The target was a DUF1822 domain-containing protein from Moorena.

Target sequence: MVTLPEPAHQLAEKRCQQQSNLEKAEQVYLNTLAVYAVNDYLQGLEFETDLYSSDSHNSIMHTFLDVADLVVKNYGKLECKPVSPDAEFVYVPEEVWQDRIGYIAVQLNDSLTEAKLLGFVENVTTNELPLRQLQPMAYFPEYLQDLPRKSTDSREV

Starting minibinder sequence: SRERETEQGIEWALERMSPRARREGERLVRQRKREMRGSPDPAGALLEIFLEVLVIFKRDLRRQRAQQ

The two are predicted to dock like this:
Amino acid sequence: MVTLPEPAHQLAEKRCQQQSNLEKAEQVYLNTLAVYAVNDYLQGLEFETDLYSSDSHNSIMHTFLDVADLVVKNYGKLECKPVSPDAEFVYVPEEVWQDRIGYIAVQLNDSLTEAKLLGFVENVTTNELPLRQLQPMAYFPEYLQDLPRKSTDSREV
Amino acid sequence: SRERETEQGIEWALERMSPRARREGERLVRQRKREMRGSPDPAGALLEIFLEVLVIFKRDLRRQRAQQ
């Protein structure tokens, strides 16, 4: 269980106000809260993260795509998808099936004051991922630590 | 800026395409950028390019999925 502090709501508001469509604005708001919750979780585990270099921080990207990623420095991008308390599935659109090191389902309570990290998967092959298929978050730190770290000088040519 | 974010979106999509789709997308971008020279609305023109690139991108995603 992760508390959603005022800075999480400030970031979510800043991002969603870039959207004129109400349904899209809500999507961006909830996505940002989910991303922020995972950010706090990972920083508590002393991983370096970046909320601002992600696809989900780019206003053009979250206007036309359903992106909810967090950059984990030297590893890659984690997709952090929000779900309601009664959900049985988490939605993962095809545009984020690549270029992600993992997918975390984040349950947001109705008042948007608390988040629960329900679990994760390494890869997705369906738009509607059953929550029962998630690996427990207790295994996530080991999963991340076992990933190959990205070379800082690869792809320079 | 909105133009910078749009260019980032175009690059994002092109980088994730198969080699065939990427070549198609890059040709499209070059052609549209030539057509937009002197545009009074460079941000809007770039957005239209991004939307066309997204059509190619989503079509390529479906093609890759069908080949699995």

All structures and binding outcomes described here were predicted by computation, and none was measured.

The first variant, L47I+L51K+R62K, altered the binder's third helix, where Leu47 and Leu51 rested against target Phe64 and Arg62 had no lasting contact. Together the changes were expected to enhance affinity, and the variant became the working design. Ile47 reached target Ile60 as well as Phe64, Lys51 still lay against Phe64, and Lys62 remained free. The branched isoleucine may have covered this hydrophobic patch better, although its contribution was not isolated.

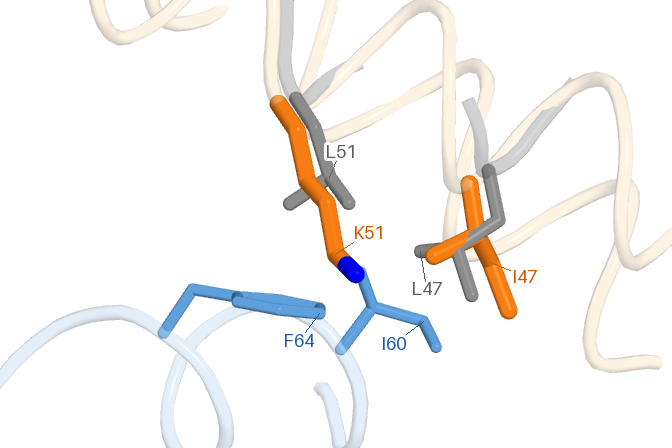
L47I and L51K beside target Ile60 and Phe64, with old side chains in gray, new ones in orange and target residues in blue. Throughout, dashed lines are the polar contacts of just the one model drawn; some don't hold up in repeat predictions, and the text doesn't count them.

E5T replaced a first-helix glutamate that hydrogen-bonded to target Asn58 through its backbone, also bonded to the side chain and backbone of target Ser59, and touched Ile60. This change was expected to reduce affinity greatly and was dropped. The binder could no longer be placed on the target with confidence. Threonine was probably too short to reproduce the bonds that the carboxylate accepted from Ser59.

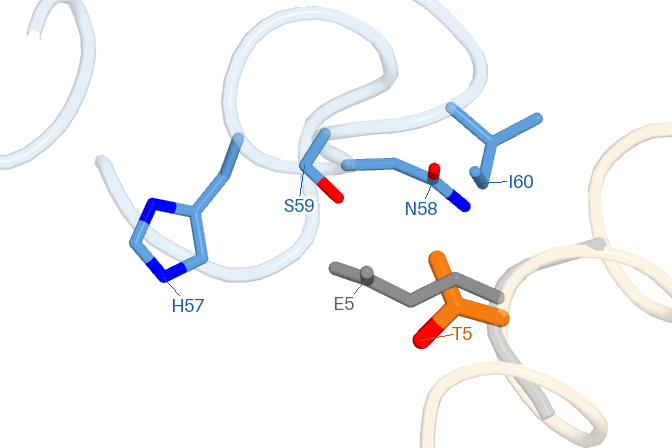
E5T overlaid on the earlier design's pose, with target His57, Asn58, Ser59 and Ile60.

In R2L+Q64K, the replaced binder residues were Arg2, which grazed target Ile60, and Gln64, which grazed target Gln98. The pair was expected to enhance affinity and was carried forward. Leu2 settled against Ile60 while binder Glu5 lost its contact there, and Lys64 stayed marginal. Leucine's better match to a nonpolar surface was the likelier explanation, but neither change was tested alone.

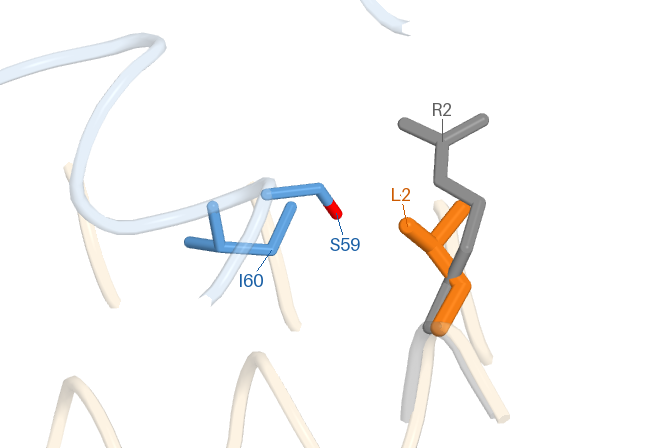
R2L near target Ser59 and Ile60.

W12L+K51Y+L61N involved the first and third helices. Binder Trp12 had hydrogen-bonded to target Asp55 and lain against Asp55, Met61 and Leu65, while binder Lys51 and Leu61 touched target Phe64 and Glu94, respectively. A large reduction in affinity was expected, so the working design stood. The binder shifted, and its Leu12 only brushed Met61. Tyr51 stayed on Phe64 and Asn61 bonded to the backbone of target Glu94 and Glu95, but binder Leu2 left target Ile60 and binder Glu5 left target Asn58. Removing the broad indole ring may have loosened the first helix in a way that new contacts could not offset.

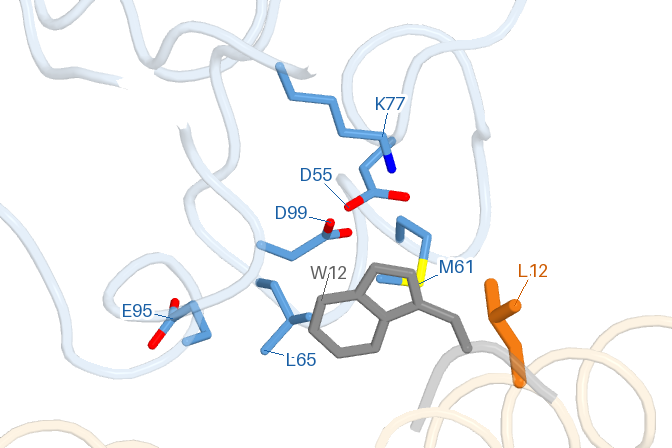
W12L among target Asp55, Met61, Leu65, Lys77, Glu95 and Asp99.

R20E reversed the charge of a second-helix arginine that had no persistent contact with the target. Affinity was expected to stay about the same, and the change was not kept. Glu20 found no partner either, which suggested that this position lay too far from the interface for its charge to matter.

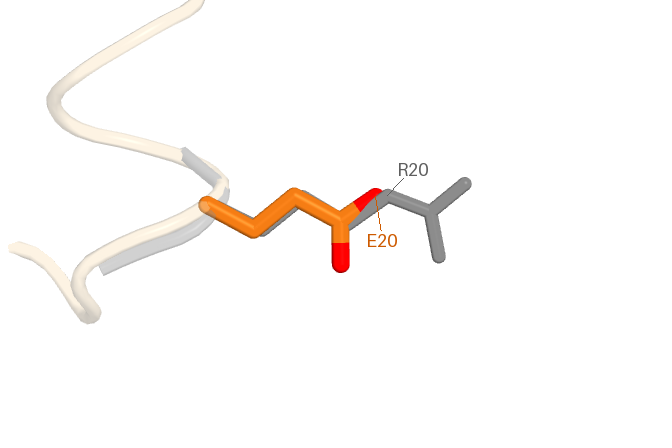
R20E, with no target residue near enough to be shown.

The next variant was E5H+W12Y+R65H. Binder Glu5 had bonded to target Asn58 and Ser59, binder Trp12 to target Asp55, and binder Arg65 had leaned on target Trp97. The combination was expected to reduce affinity and was set aside. His5 held Asn58 but lost Ser59. Tyr12 preserved the tryptophan's packing while exchanging the Asp55 bond for one to the backbone of target Glu95, and His65 added a bond to target Glu94. The new hydrogen bonds were apparently worth less than those given up.

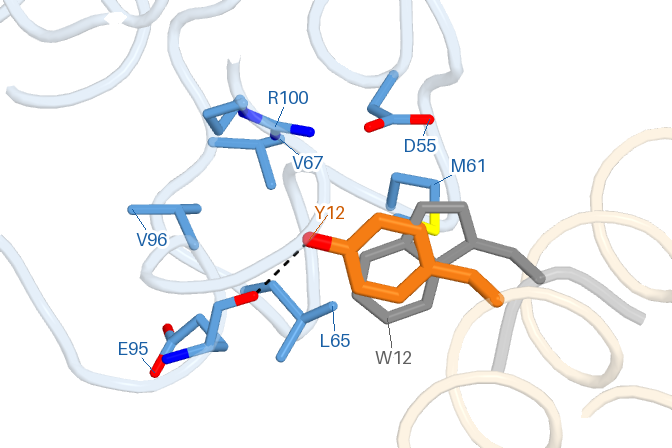
W12Y with neighbouring target residues, including Asp55, Met61, Leu65 and Glu95.

K58I changed a third-helix lysine that only skimmed target Phe64 and Leu65. On its own it was expected to reduce affinity sharply, and the working design retained lysine. Ile58 made no stable contact with the target. So small a loss of contact did not explain the result, although the lysine's charge or its greater tendency to form a helix might have mattered.

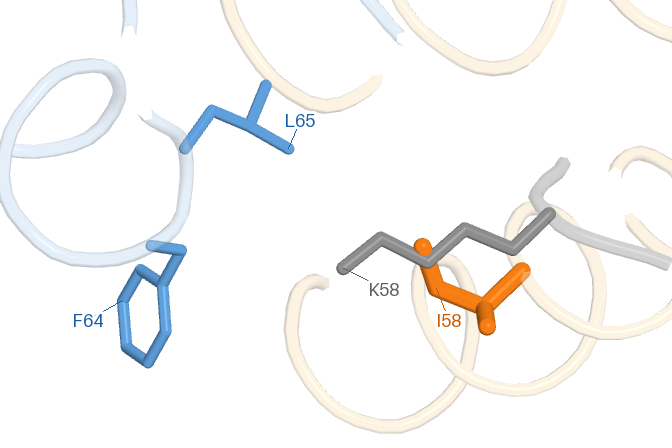
K58I near target Phe64 and Leu65.

F50Y+K51F added a hydroxyl to binder Phe50, which sat against target Ile60 and Phe64, and put a ring in place of binder Lys51, also on Phe64. The expected effect was a steep reduction in affinity, and both changes were discarded. No reliable binding arrangement emerged. Burying a hydroxyl on a nonpolar patch could have been costly, as could crowding another ring around Phe64.

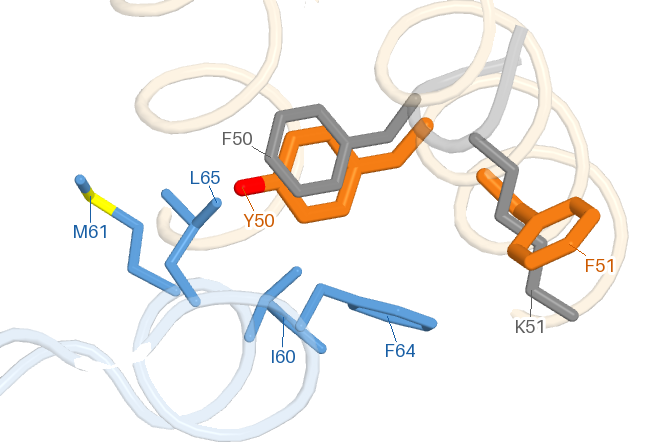
F50Y and K51F with target Ile60, Met61, Phe64 and Leu65.

G9A added a methyl group in the first helix, where glycine had made only glancing contact with target Asn58 and Met61. The change was expected to enhance affinity and joined the working design. Ala9 nestled against target Ile60 and Met61, although binder Gln8 lost its hydrogen bond to Asn58. The methyl probably filled a small hydrophobic gap, and alanine may also have steadied the helix.

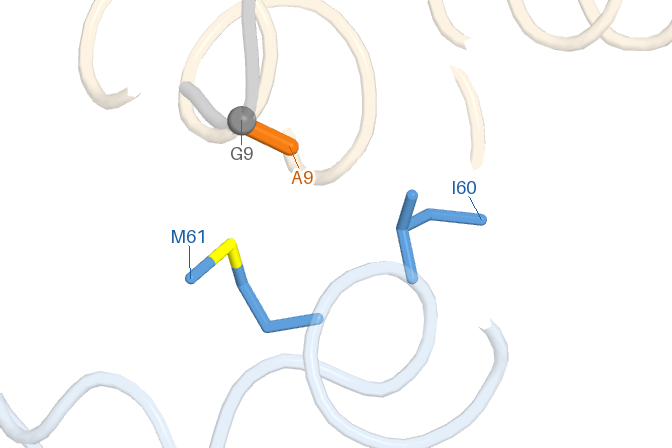
G9A beside target Ile60 and Met61.

Q8Y+W12V+I47H followed. Binder Gln8 was by then only brushing target Asn58, whereas Trp12 covered target Asp55, Met61 and Leu65, and binder Ile47 spanned target Ile60 and Phe64. This variant was expected to reduce affinity severely and was not adopted. Its position on the target was too uncertain to assign contacts. Valine could supply neither the reach nor the hydrogen bond of tryptophan, and histidine brought polarity to a hydrophobic contact, so either might have contributed.

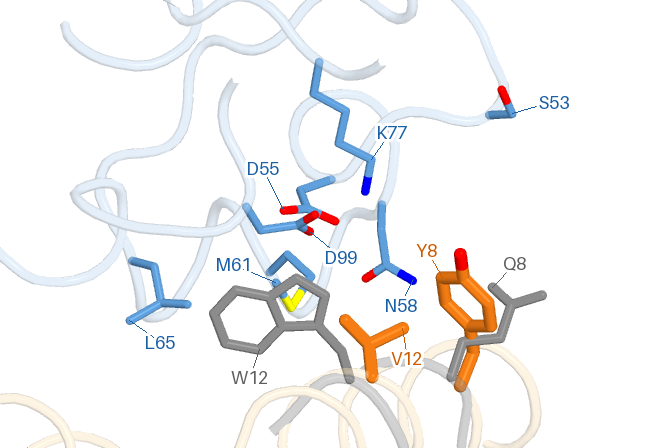
W12V and Q8Y with target residues including Asp55, Asn58, Met61 and Leu65.

I47M+K51R+K64H was confined to the third helix, where Ile47 touched target Ile60 and Phe64, binder Lys51 touched Phe64, and binder Lys64 scarcely reached target Gln98. A reduction in affinity was expected, leaving the working design unchanged. Met47 kept only Ile60, Arg51 remained on Phe64, and His64 had no consistent partner. Binder Leu2 also lost Ile60. Thinner coverage of the hydrophobic patch was a plausible cause.

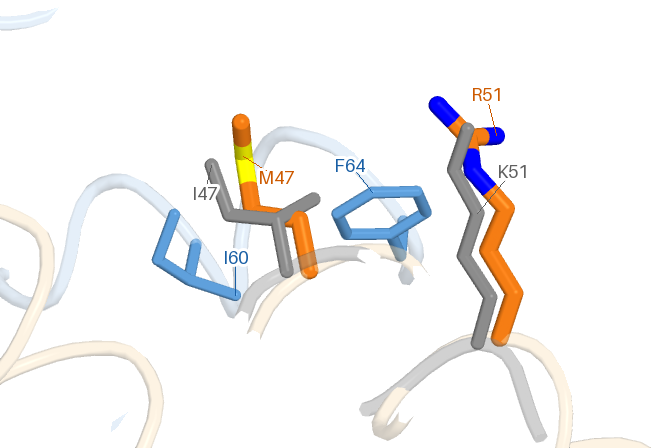
I47M and K51R beside target Ile60 and Phe64.

E5M+K51E+L61T replaced the glutamate bonded to target Asn58 and Ser59, the lysine on target Phe64 and the leucine on target Glu94. These changes were expected to reduce affinity greatly, and none was retained. Met5 kept the backbone bond to Asn58 but lost Ser59, while Glu51 and Thr61 touched the same partners as their predecessors. Methionine's inability to replace the Ser59 bonds offered the clearest explanation, though added negative charge near a largely acidic site may also have hurt.

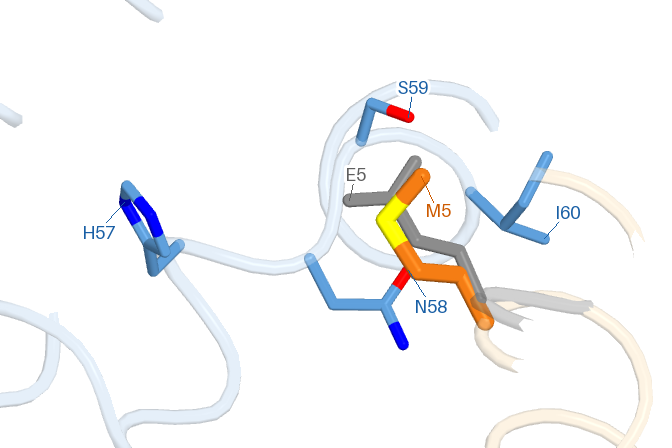
E5M with target His57, Asn58, Ser59 and Ile60.

E5M+R16P+K58M combined the same replacement of the Ser59-binding glutamate with changes to binder Arg16, which formed a salt bridge with target Asp99 close to the like-charged Lys77, and binder Lys58, at the fringe of target Phe64 and Leu65. Affinity was expected to be much reduced, and the variant was rejected. Met5 again held only Asn58, Pro16 touched target Gln98 in place of Asp99, and Met58 grazed target Glu95. Losing polar contacts at both ends of the first helix probably mattered, and proline may have distorted that helix.

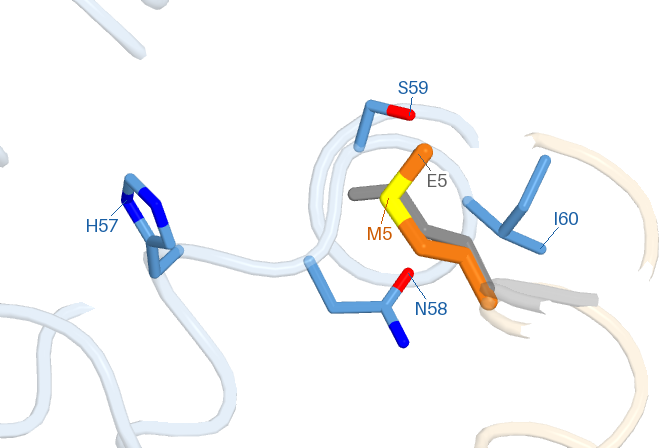
E5M alongside the target stretch from His57 to Ile60.

In F50E+L61I, an acid replaced the binder ring lying on target Ile60 and Phe64, and an isomer replaced the leucine against target Glu94. The pair was expected to reduce affinity by a wide margin and went no further. The prediction gave no dependable placement of the binder. A carboxylate facing hydrophobic side chains seemed the likelier cause, in keeping with the earlier variant that carried a hydroxyl at this position.

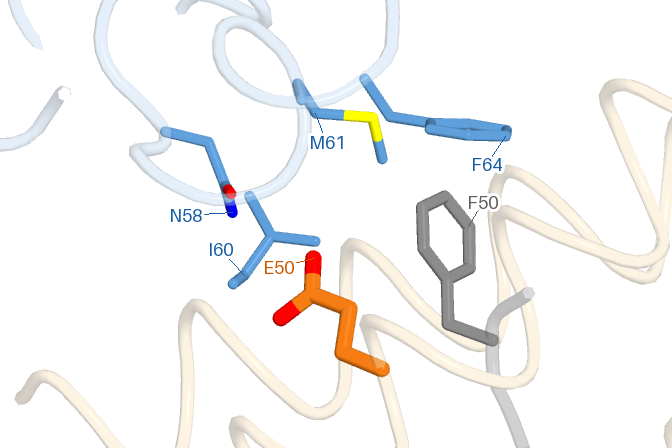
F50E near target Asn58, Ile60, Met61 and Phe64.

E5W+R16F put aromatic residues in place of the binder's hydrogen-bonding partner for target Ser59 and its salt-bridge partner for target Asp99. A major reduction in affinity was expected, and the working design was kept. The modelled complex was too uncertain to reveal new contacts. Presumably, bulky rings could not substitute for charged groups at these polar parts of the site.

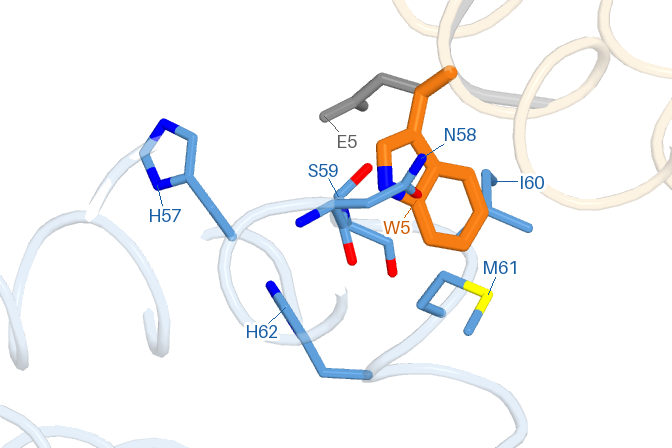
E5W superimposed on the earlier design's pose, with target residues His57 through His62.

A9Y+I47F enlarged binder Ala9, which fitted against target Ile60 and Met61, and binder Ile47, which lay on target Ile60 and Phe64. The variant was expected to reduce affinity strongly and was abandoned. No trustworthy orientation on the target was found. A space that suited a methyl group may have been too tight for tyrosine, although Phe47 could also have crowded the interface.

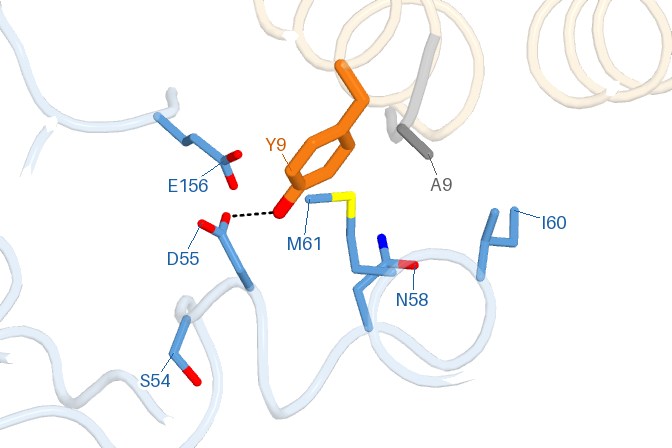
A9Y among target residues including Asp55, Asn58, Ile60 and Met61.

L2I+F50M+L54Y rearranged the binder's hydrophobic face, where Leu2 met target Ile60, Leu54 met target Phe64, and Phe50 met both. It was expected to reduce affinity and was not carried forward. Ile2 kept its contact and Tyr54 added a hydrogen bond to the Phe64 backbone, but Met50 lost Ile60 and binder Ile47 came away from both target residues. Binder Gln8 regained its bond to target Asn58, and binder Lys58 formed a salt bridge with target Glu95. These polar gains seemingly did not repay the lost packing.

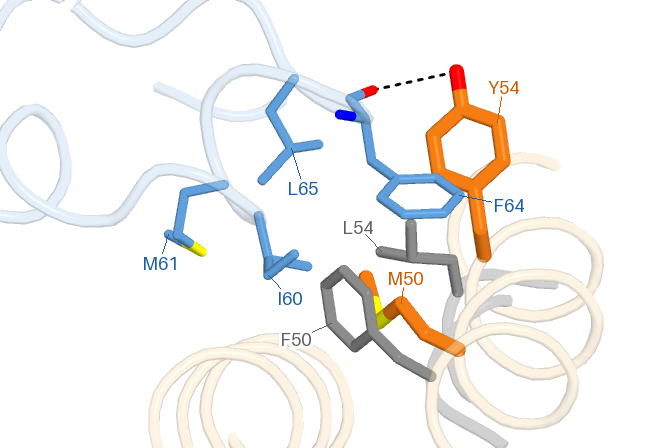
F50M and L54Y with target Ile60, Met61, Phe64 and Leu65.

A9V+R16H changed the alanine against target Ile60 and Met61 and the arginine paired with target Asp99. The two changes were expected to reduce affinity greatly, and neither was kept. Val9 held the same partners, while His16 touched target Gln98 and Asp99 and bonded to Gln98 through its backbone, without a salt bridge. Binder Trp12 gained a bond to Asp99, but binder Glu5 lost target Asn58 and its bond to the Ser59 backbone. Valine may have pushed the helix out of position, an effect that could not be separated from losing the arginine.

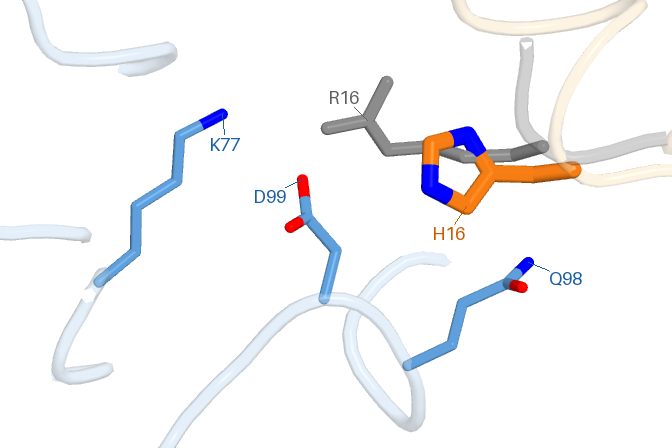
R16H near target Lys77, Gln98 and Asp99.

The best design overall carried R2L+G9A+L47I+L51K+R62K+Q64K, which together were expected to enhance affinity greatly over the start, and its interface was predicted with confidence.

Final sequence: SLERETEQAIEWALERMSPRARREGERLVRQRKREMRGSPDPAGALIEIFKEVLVIFKRDLKRKRAQQ

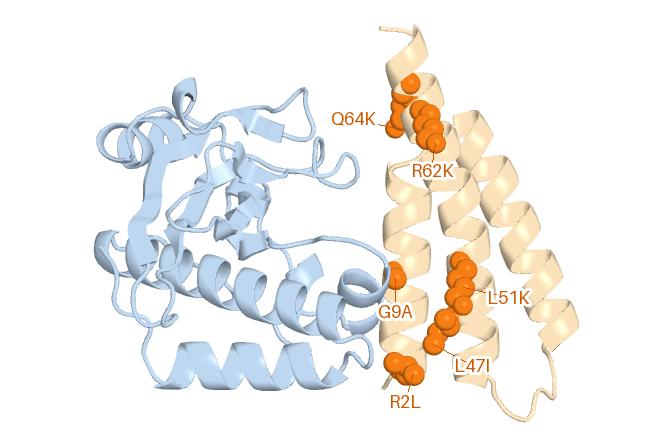
The final complex, with the target in pale blue, the binder in pale orange and side chains that differ from the start as orange spheres.

Overall, the predictions favored close nonpolar coverage of target Ile60, Met61 and Phe64. The binder supplied it with Leu2, Ala9, Ile47, Phe50 and Leu54, helped by Lys51, probably through its aliphatic stem. Alanine at position 9 was the only gain traced to a single change, and variants with larger residues there fared much worse. Around this patch, the favored binder kept Glu5 to bond with target Asn58 and Ser59, Trp12 to bond with target Asp55 while covering Met61 and Leu65, and Arg16 to pair with target Asp99. Binder Phe57, Leu61 and Arg65 extended the interface to target Glu95, Glu94 and Trp97, respectively, and lysine was preferred to isoleucine at binder position 58 despite making little contact.

The predictions disfavored replacing binder Glu5 and, on the less direct evidence of combined changes, shrinking Trp12, removing the charge of Arg16, placing rings at position 47 or adding polarity at position 50. New hydrogen bonds did not rescue predicted affinity in variants that gave up these central contacts.